# Design review: an antibody Fv against bL21

The target is the bacterial large ribosomal subunit protein bL21.

Target sequence: MYAVIESGSKQYRVTEGDVIRVEKLPVEVGKKVELERVLMVADGDETKVGTPVLEGAQVSATVKEHGRGKKIIVYKHRKNYHKKQGHRQDYTSLQIDKISAG

Starting design, numbered sequentially along each chain: VH: QITLKESGPTLVKPTQTLTLTCTVSGFSLTSYHVNWIRQPPGKALEWLGVIVKKGYKQYNAAFMSRLTITKDNSKNQVVLTMNNMDPVDTATYYCARSPGKSSKFYFDYWGQGTLVTVSS VL: DIQMTQSPSSLSASVGDRVTITCKASQDIRDELAWYQQKPGKAPKLLIYDASTRYTGVPDRFSGSGYGTDFTFTISSLQPEDIATYFCQQYWLLPSTFGQGTKLEIK

Folding the sequences together gives this model.
């Protein structure tokens, strides 16, 4: 069984036990969250898709950590000036606890 | 013999609504998923949406505000409705089958396609 | 959305040549990639699914390989009837997305 969830404008295809990195959530490490936007649940030959959200589906997860991810370098060339600017995206690691199609 | 066939108007004026019917034979709409895909002239294929065997639907977000997919299992028909057509929507429109025993949306049988031209 | 980058955009080869076309996904799609053949004025035909599984009735000269983001489609010995445009498709996530195609011509 897998689900497709949406968090922070990105989609994640997940199974129970997976660890994923999403855009940072305002939730303490060790706390549980319900992922609100479940787009699809697939279980063997049973396929349920949402339009866009599948109502009644539930995906629960536990917050494992918060951190900083990939560095994005912004580099500018200007007359009499060189600037190198790093920018990082904050993330939350979630462990997927349970998927229910409803 | 498994077949899909698109039927409907080939000329549509801007702002009008397009309605296309996919008529299927050789398989049941209760056992397989049906997708709509289009191909603008000389461009890549674009997935529009799917209606799965149990009747759930998902649309490509780029078209979702003006797209509806319905089906009638007893008539072997899947219907695409697309509102507010624009000349950029000129394309060949296909319906295509994907496997019903999985959620793998690859397309094993395609209709022949119908060219829809949107112009004044 | 997952972007599919296909190369080359066009290719000329002789009958009997080995032909190779690549697709690159903007993120990991595992093996959920299909290859299609499309002749002018016709619908695409499925050749390969799950990256490497040949669809029923497809000649042995057609093959696919890859996993993750990098995928290869091969025609081991080009035949005259293989003139077409070839597309890859990912179905890991919706919306399903396609490569721009590779137009294959005979020299």
């Amino acid at each position: 069984m897998y689900a497709v969830i949406e968090s922070g404008s990105k989609q994640y295809r997940v199974t129970e036990g997976d660890v994923i990195r999403v855009e940072k959530l305002p939730v303490e490490v060790g706390k549980k969250v319900e992922l609100e936007r479940v787009l699809m649940v697939a279980d063997g030959d049973e396929t349920k898709v949402g339009t866009p959200v599948l109502e009644g589906a539930q995906v629960s997860a536990t917050v494992k950590e918060h951190g900083r991810g990939k560095k994005i370098i912004v580099y500018k060339h200007r007359k009499n000036y060189h600037k190198k600017q790093g920018h990082r995206q904050d993330y939350t690691s979630l462990q997927i606890d349970k998927i229910s199609a409803g | 013999q498994i077949t899909l066939k698109e039927s409907g108007p080939t000329l549509v004026k801007p702002t009008q609504t397009l309605t296309l019917t996919c008529t299927v034979s050789g398989f049941s709409l209760t056992s397989y998923h049906v997708n709509w895909i289009r191909q603008p002239p000389g461009k890549a294929l674009e997935w529009l949406g799917v209606i799965v065997k149990k009747g759930y639907k998902q649309y490509n977000a780029a078209f979702m505000s003006r797209l509806t997919i319905t089906k009638d299992n007893s008539k072997n028909q899947v219907v695409l409705t697309m509102n507010n057509m624009d000349p950029v929507d000129t394309a060949t429109y296909y319906c295509a089958r994907s496997p019903g025993k999985s959620s793998k949306f690859y397309f094993d049988y395609w209709g022949q396609g119908t060219l829809v031209t949107v112009s004044s | 959305d997952i972007q599919m980058t296909q190369s080359p955009s066009s290719l000329s080869a002789s009958v009997g040549d080995r032909v190779t076309i690549t697709c690159k996904a903007s993120q990991d799609i595992r093996d959920e990639l299909a290859w299609y053949q499309q002749k002018p004025g016709k619908a695409p035909k499925l050749l390969i699914y799950d990256a490497s599984t040949r669809y029923t009735g497809v000649p042995d000269r057609f093959s696919g390989s890859g996993y993750g983001t990098d995928f290869t489609f091969t025609i081991s010995s080009l035949q005259p009837e293989d003139i077409a445009t070839y597309f890859c498709q990912q179905y890991w996530l919706l919306p399903s997305t396609f490569g721009q195609g590779t137009k294959l011509e005979i020299k």

All structures and binding effects here are computed, not measured, and may be mistaken.

## 1. Heavy Y56 and G100

Mutating Y to E at heavy position 56 and G to Y at heavy position 100 brings a large predicted loss. In the parent, heavy Y56 lies against target K48, V49 and L54, while heavy G100 grazes target D45. The variant cannot be placed reliably, and neither mutation can be blamed alone.

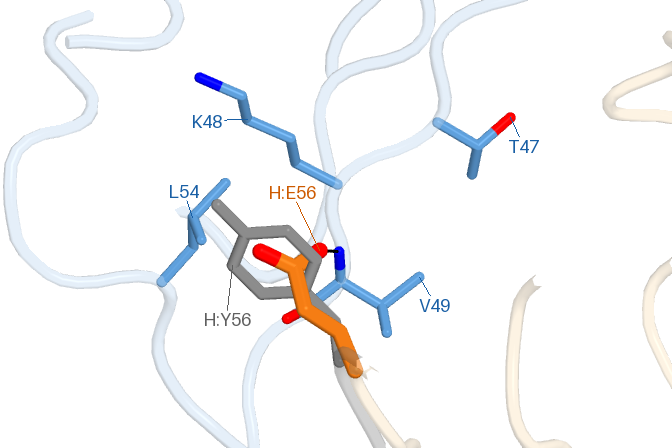
Heavy Y to E at position 56, old side chain gray and new orange, with target T47, K48, V49 and L54 in blue. In every panel, a dashed line is a polar contact in that particular model; the text follows the consensus of the predictions, so the two can differ.

## 2. Heavy S103

With S to N at heavy position 103, the modelled interface deteriorates sharply. This CDR-H3 serine sits against target T47 and hydrogen-bonds to it. Asparagine's contacts are uncertain, but it may be too large here.

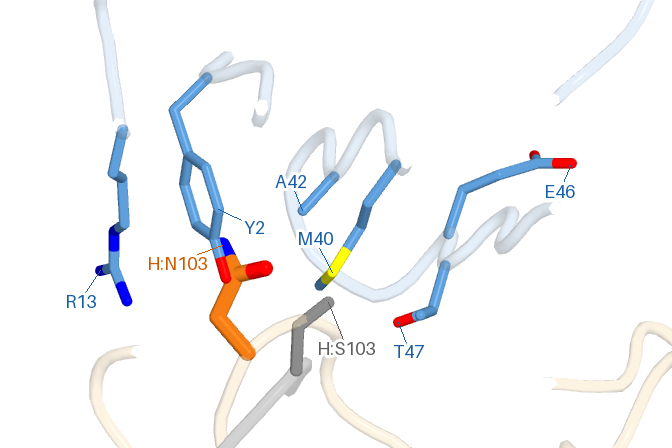
Heavy S to N at position 103, overlaid on the parent's pose near target Y2 and T47.

## 3. Heavy K54

The variant with K to N at heavy position 54 is far inferior by the score. The CDR-H2 lysine only brushes target E46, so direct contact explains little. Its charge may matter beside that acidic residue.

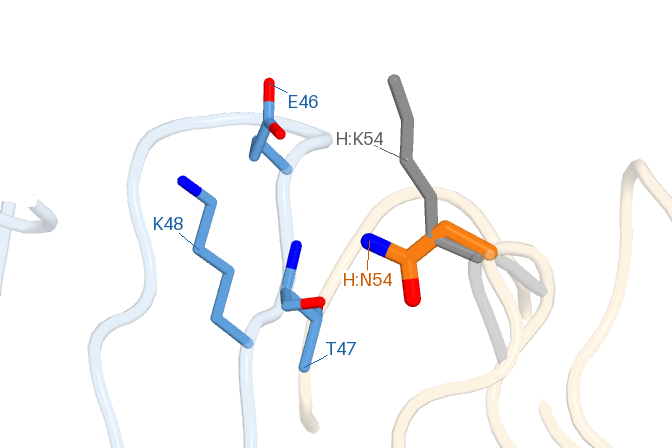
Heavy K to N at position 54, overlaid on the parent's pose near target E46.

## 4. Heavy F105

A large predicted loss follows F to K at heavy position 105. The parent's ring rests on target M40. No dependable pose emerges for the variant, but a charged side chain probably suits that nonpolar contact poorly.

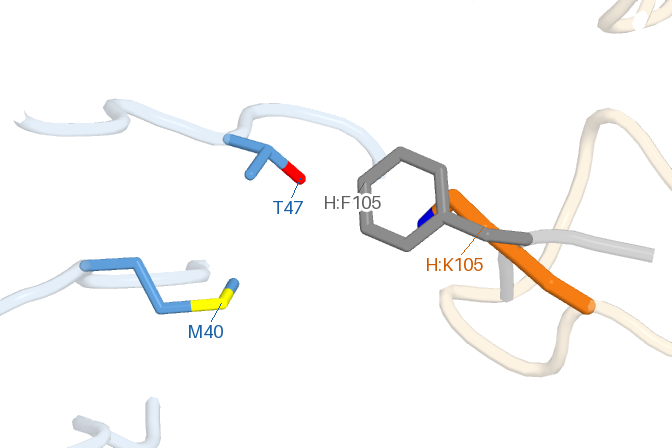
Heavy F to K at position 105, with target M40 and T47.

## 5. Heavy Y56

With Y to Q at heavy position 56, the modelled interface improves greatly. Glutamine gives up the tyrosine's contact with target L54, keeps those with K48 and V49, and hydrogen-bonds to the V49 backbone. That bond to a target strand plausibly explains the gain. This variant becomes the parent.

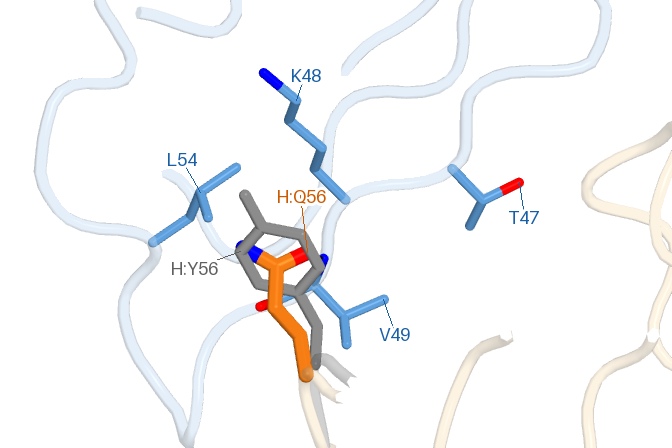
Heavy Y to Q at position 56, with target K48, V49 and L54.

## 6. Heavy K53 and S103

Combining K to R at heavy position 53 with S to F at heavy position 103 is far inferior by the score. The lysine hydrogen-bonds to the target D45 backbone, and the serine touches target T47. Added bulk could disturb either site, but the variant's placement is unresolved.

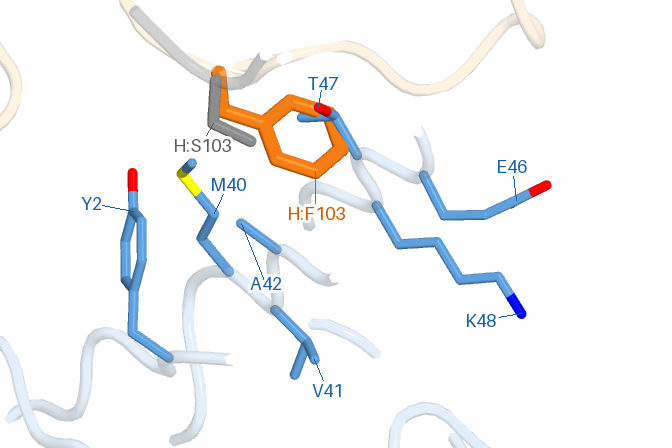
Heavy S to F at position 103, overlaid on the parent's pose near target Y2, M40 and T47.

## 7. Heavy H33

Changing H to L at heavy position 33 gives a large predicted loss. This CDR-H1 histidine scarcely reaches target T47, and the variant has no trustworthy pose, so the contacts leave the result unexplained.

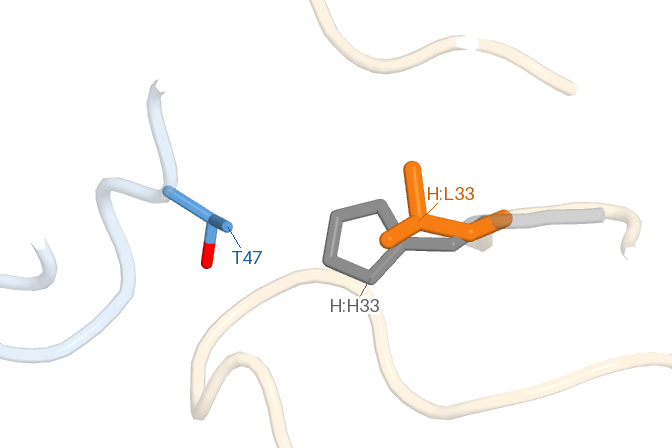
Heavy H to L at position 33, overlaid on the parent's pose near target T47.

## 8. Heavy K57

The variant with K to V at heavy position 57 is superior by the score and becomes the parent. Both residues hydrogen-bond to target T51 through their own backbone. Beta-branched valine may steady that backbone in an extended shape, though the contacts show no difference.

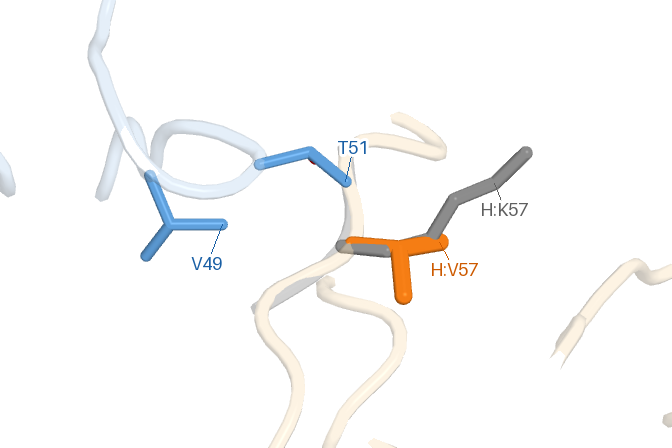
Heavy K to V at position 57, with target V49 and T51.

## 9. Heavy S103

On mutating S to I at heavy position 103, the modelled interface deteriorates severely. Isoleucine lacks the hydroxyl that bonds to target T47, and its placement is uncertain. Since polar asparagine also fares badly, size may be the shared problem.

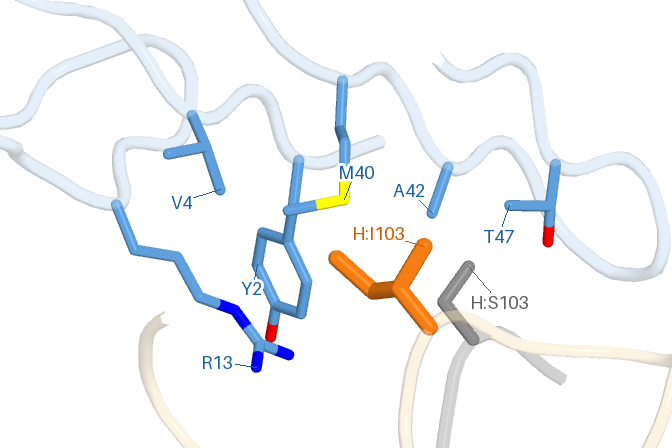
Heavy S to I at position 103, with target Y2, M40, A42 and T47.

## 10. Heavy V52

The mutation V to L at heavy position 52 causes a large predicted loss. Leucine keeps valine's contact with target V49 and also reaches T47. However, heavy Q56 stops packing against target V49, and heavy S103 trades its hydrogen bond to target T47 for one to Y2. The longer side chain seems to displace its neighbours.

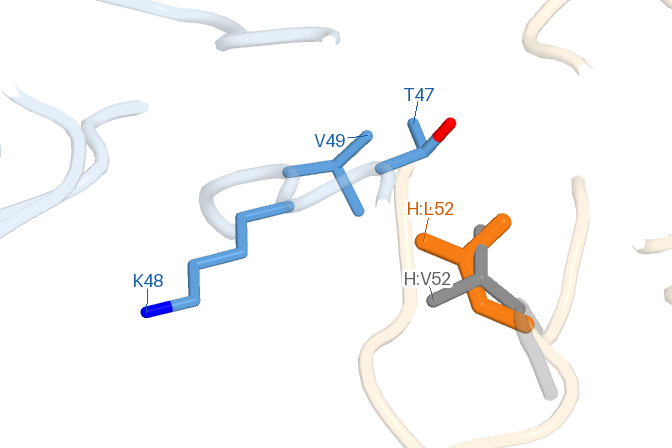
Heavy V to L at position 52, with target T47, K48 and V49.

## 11. Heavy H33

Repeated on the parent carrying heavy V57, H to L at heavy position 33 is about level by the score. Leucine makes no lasting target contact. Heavy S102 and S103 gain backbone hydrogen bonds to target G44 and Y2 respectively, while heavy K54 loses a salt bridge to target E46. These shifts may cancel, and the parent keeps histidine.

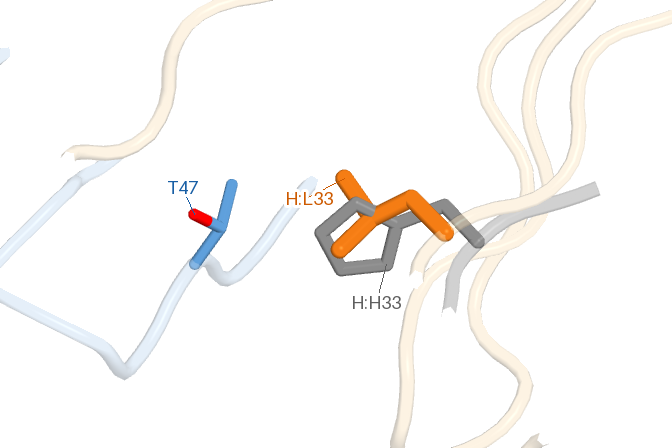
Heavy H to L at position 33, with target T47.

## 12. Heavy Q58

Changing Q to F at heavy position 58 leaves the variant far inferior by the score. Glutamine hydrogen-bonds to the backbone of target L39 and G50 and leans on V49. A phenyl ring cannot make those bonds, which may be why no clear pose emerges.

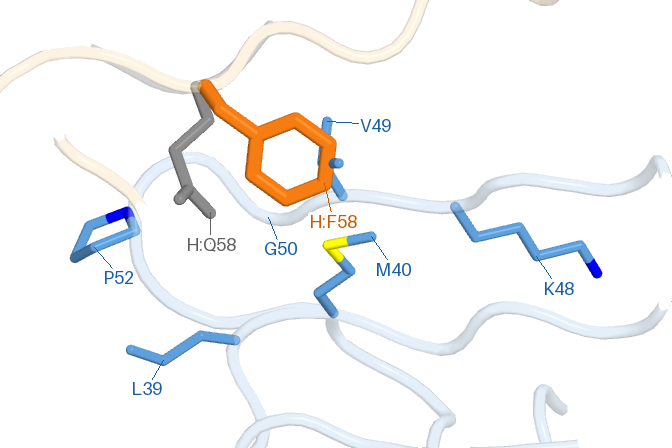
Heavy Q to F at position 58, overlaid on the parent's pose near target L39, V49 and G50.

## 13. Heavy K101

With K to I at heavy position 101, the predicted loss is large. Both side chains lie against target D45, so packing does not explain it. Losing a positive charge beside the aspartate is a possible cause.

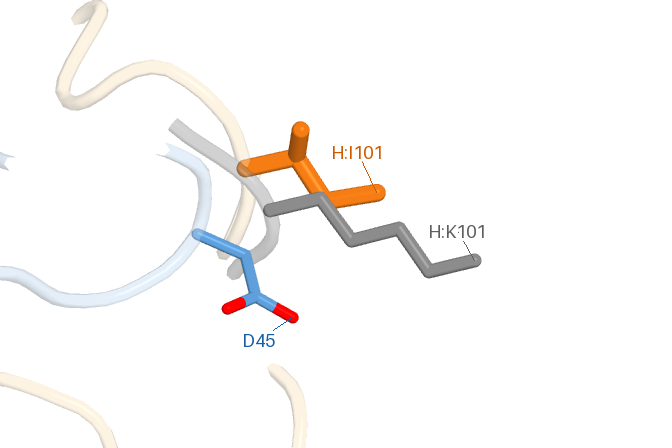
Heavy K to I at position 101, with target D45.

## 14. Heavy Y59 and F105

When Y to I at heavy position 59 accompanies F to Y at heavy position 105, the modelled interface deteriorates markedly. The parent's rings meet target T51 and M40 respectively. One mutation removes a ring and the other adds a hydroxyl at a nonpolar contact, but the new geometry is uncertain and their effects are inseparable.

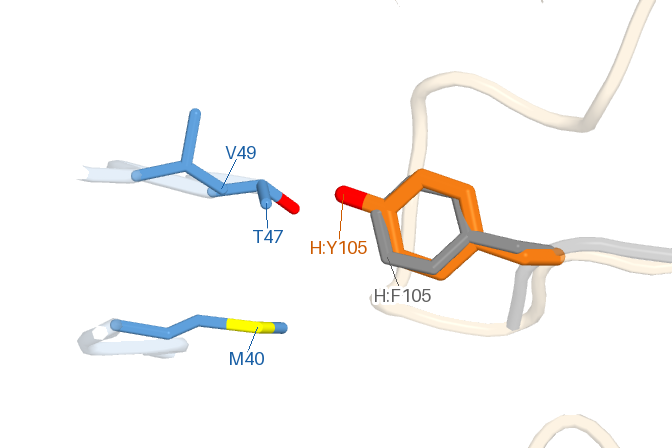
Heavy F to Y at position 105, overlaid on the parent's pose near target M40.

## 15. Light Y91 and L93

Together, Y to S at light position 91 and L to I at light position 93 produce a large predicted loss. In CDR-L3, the tyrosine skims target R13 and the leucine fits against target V4 and Q11. Either the missing ring or the altered branching could be responsible, as the variant is not reliably positioned.

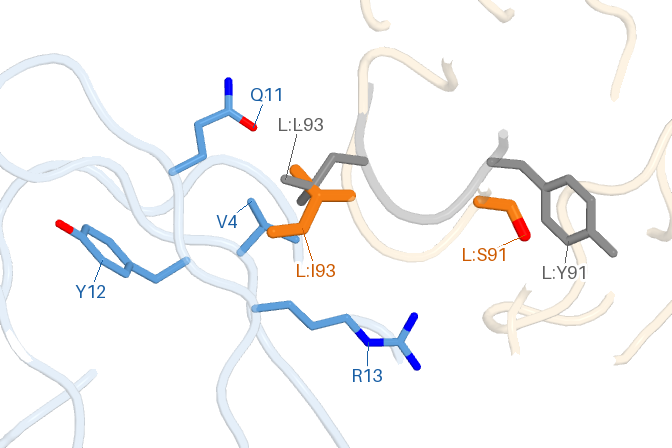
Light Y to S at position 91 and L to I at position 93, with target V4, Q11 and R13.

## 16. Light W92

The variant with W to E at light position 92 is far inferior by the score. Tryptophan lies against target R13 and bonds to it through its own backbone. Glutamate could in principle pair with arginine, but no convincing pose results, suggesting that the broad ring matters more.

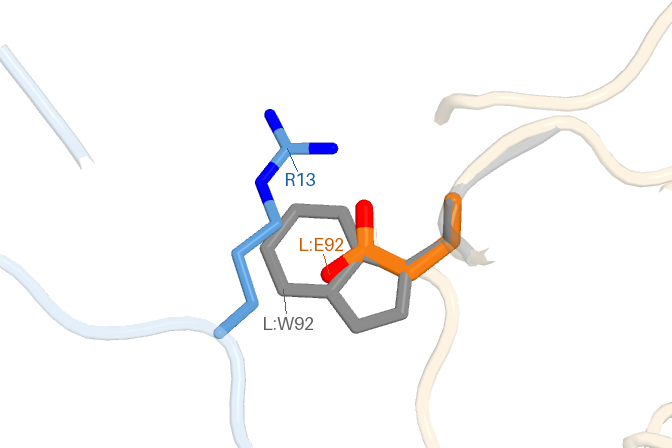
Light W to E at position 92, overlaid on the parent's pose near target R13.

## 17. Heavy V57

After V to N at heavy position 57, the modelled interface deteriorates greatly. The backbone hydrogen bond to target T51 persists, as with lysine and valine. Asparagine's weaker preference for an extended backbone may account for what the contacts cannot.

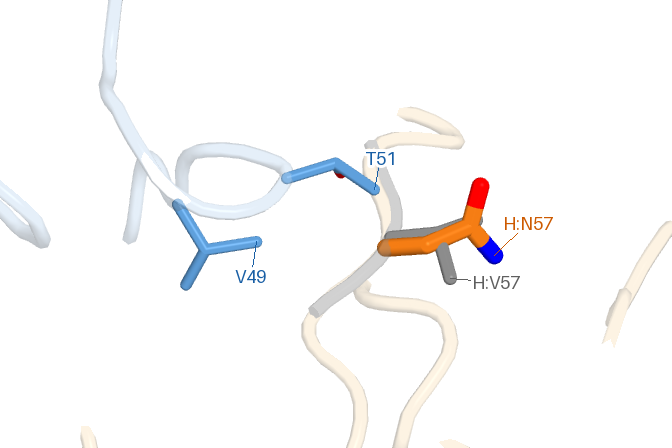
Heavy V to N at position 57, with target V49 and T51.

## 18. Heavy S102 and S103

Mutating S to G at both heavy positions 102 and 103 gives a predicted gain, and the pair is kept. The serines' hydrogen bonds to target T47 give way to backbone bonds from heavy G102 to target G44 and from heavy G103 to target Y2. Heavy K53 also gains a salt bridge to target D45. Small, flexible glycines may let the loop settle differently, though neither can be credited alone.

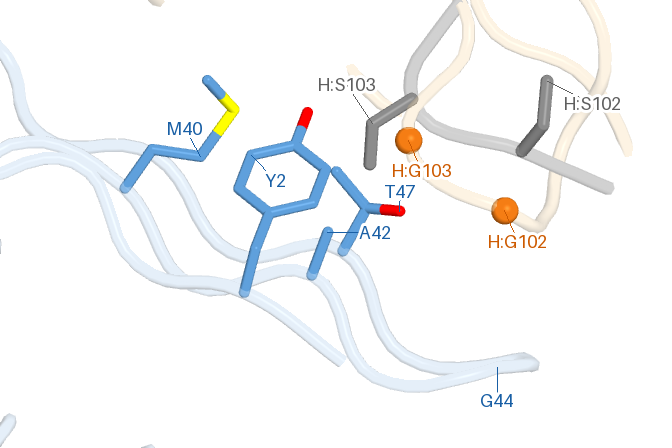
Heavy S to G at positions 102 and 103, with target Y2, G44 and T47.

## What the predictions favor

The best design carries heavy Q56, V57, G102 and G103. It is far superior to the start by the score, and its interface is predicted with confidence.

Final design: VH: QITLKESGPTLVKPTQTLTLTCTVSGFSLTSYHVNWIRQPPGKALEWLGVIVKKGQVQYNAAFMSRLTITKDNSKNQVVLTMNNMDPVDTATYYCARSPGKGGKFYFDYWGQGTLVTVSS VL: DIQMTQSPSSLSASVGDRVTITCKASQDIRDELAWYQQKPGKAPKLLIYDASTRYTGVPDRFSGSGYGTDFTFTISSLQPEDIATYFCQQYWLLPSTFGQGTKLEIK

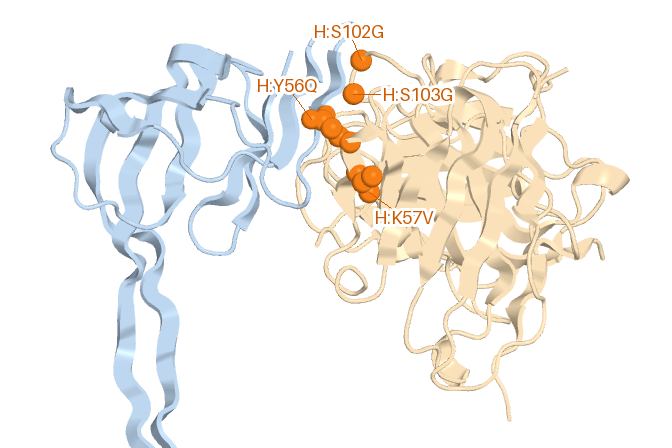
The final complex, target pale blue and binder pale orange, with side chains that differ from the start as orange spheres.

In CDR-H2, the predictions favor glutamines at heavy 56 and 58, whose amides bond to the target backbone. They prefer compact valine to leucine at heavy 52, and valine to lysine or asparagine at heavy 57. Near the acidic target D45 and E46, they favor keeping lysines at heavy 53, 54 and 101, along with paired glycines at heavy 102 and 103.

For packing, they favor retaining heavy F105 on target M40, heavy Y59 on target T51, light L93 on target V4 and Q11, and light W92 on target R13, although heavy Y59 and light L93 are varied only in pairs. Light E32 forms a salt bridge with target R13 and light L94 contacts target Q11 and M40, but neither is tested.

The predictions argue against enlarging heavy 52 or 103, removing positive charge near the acidic patch, replacing the amide at heavy 58 with a ring, or exchanging the aromatics at heavy 105 and light 92 for charged side chains.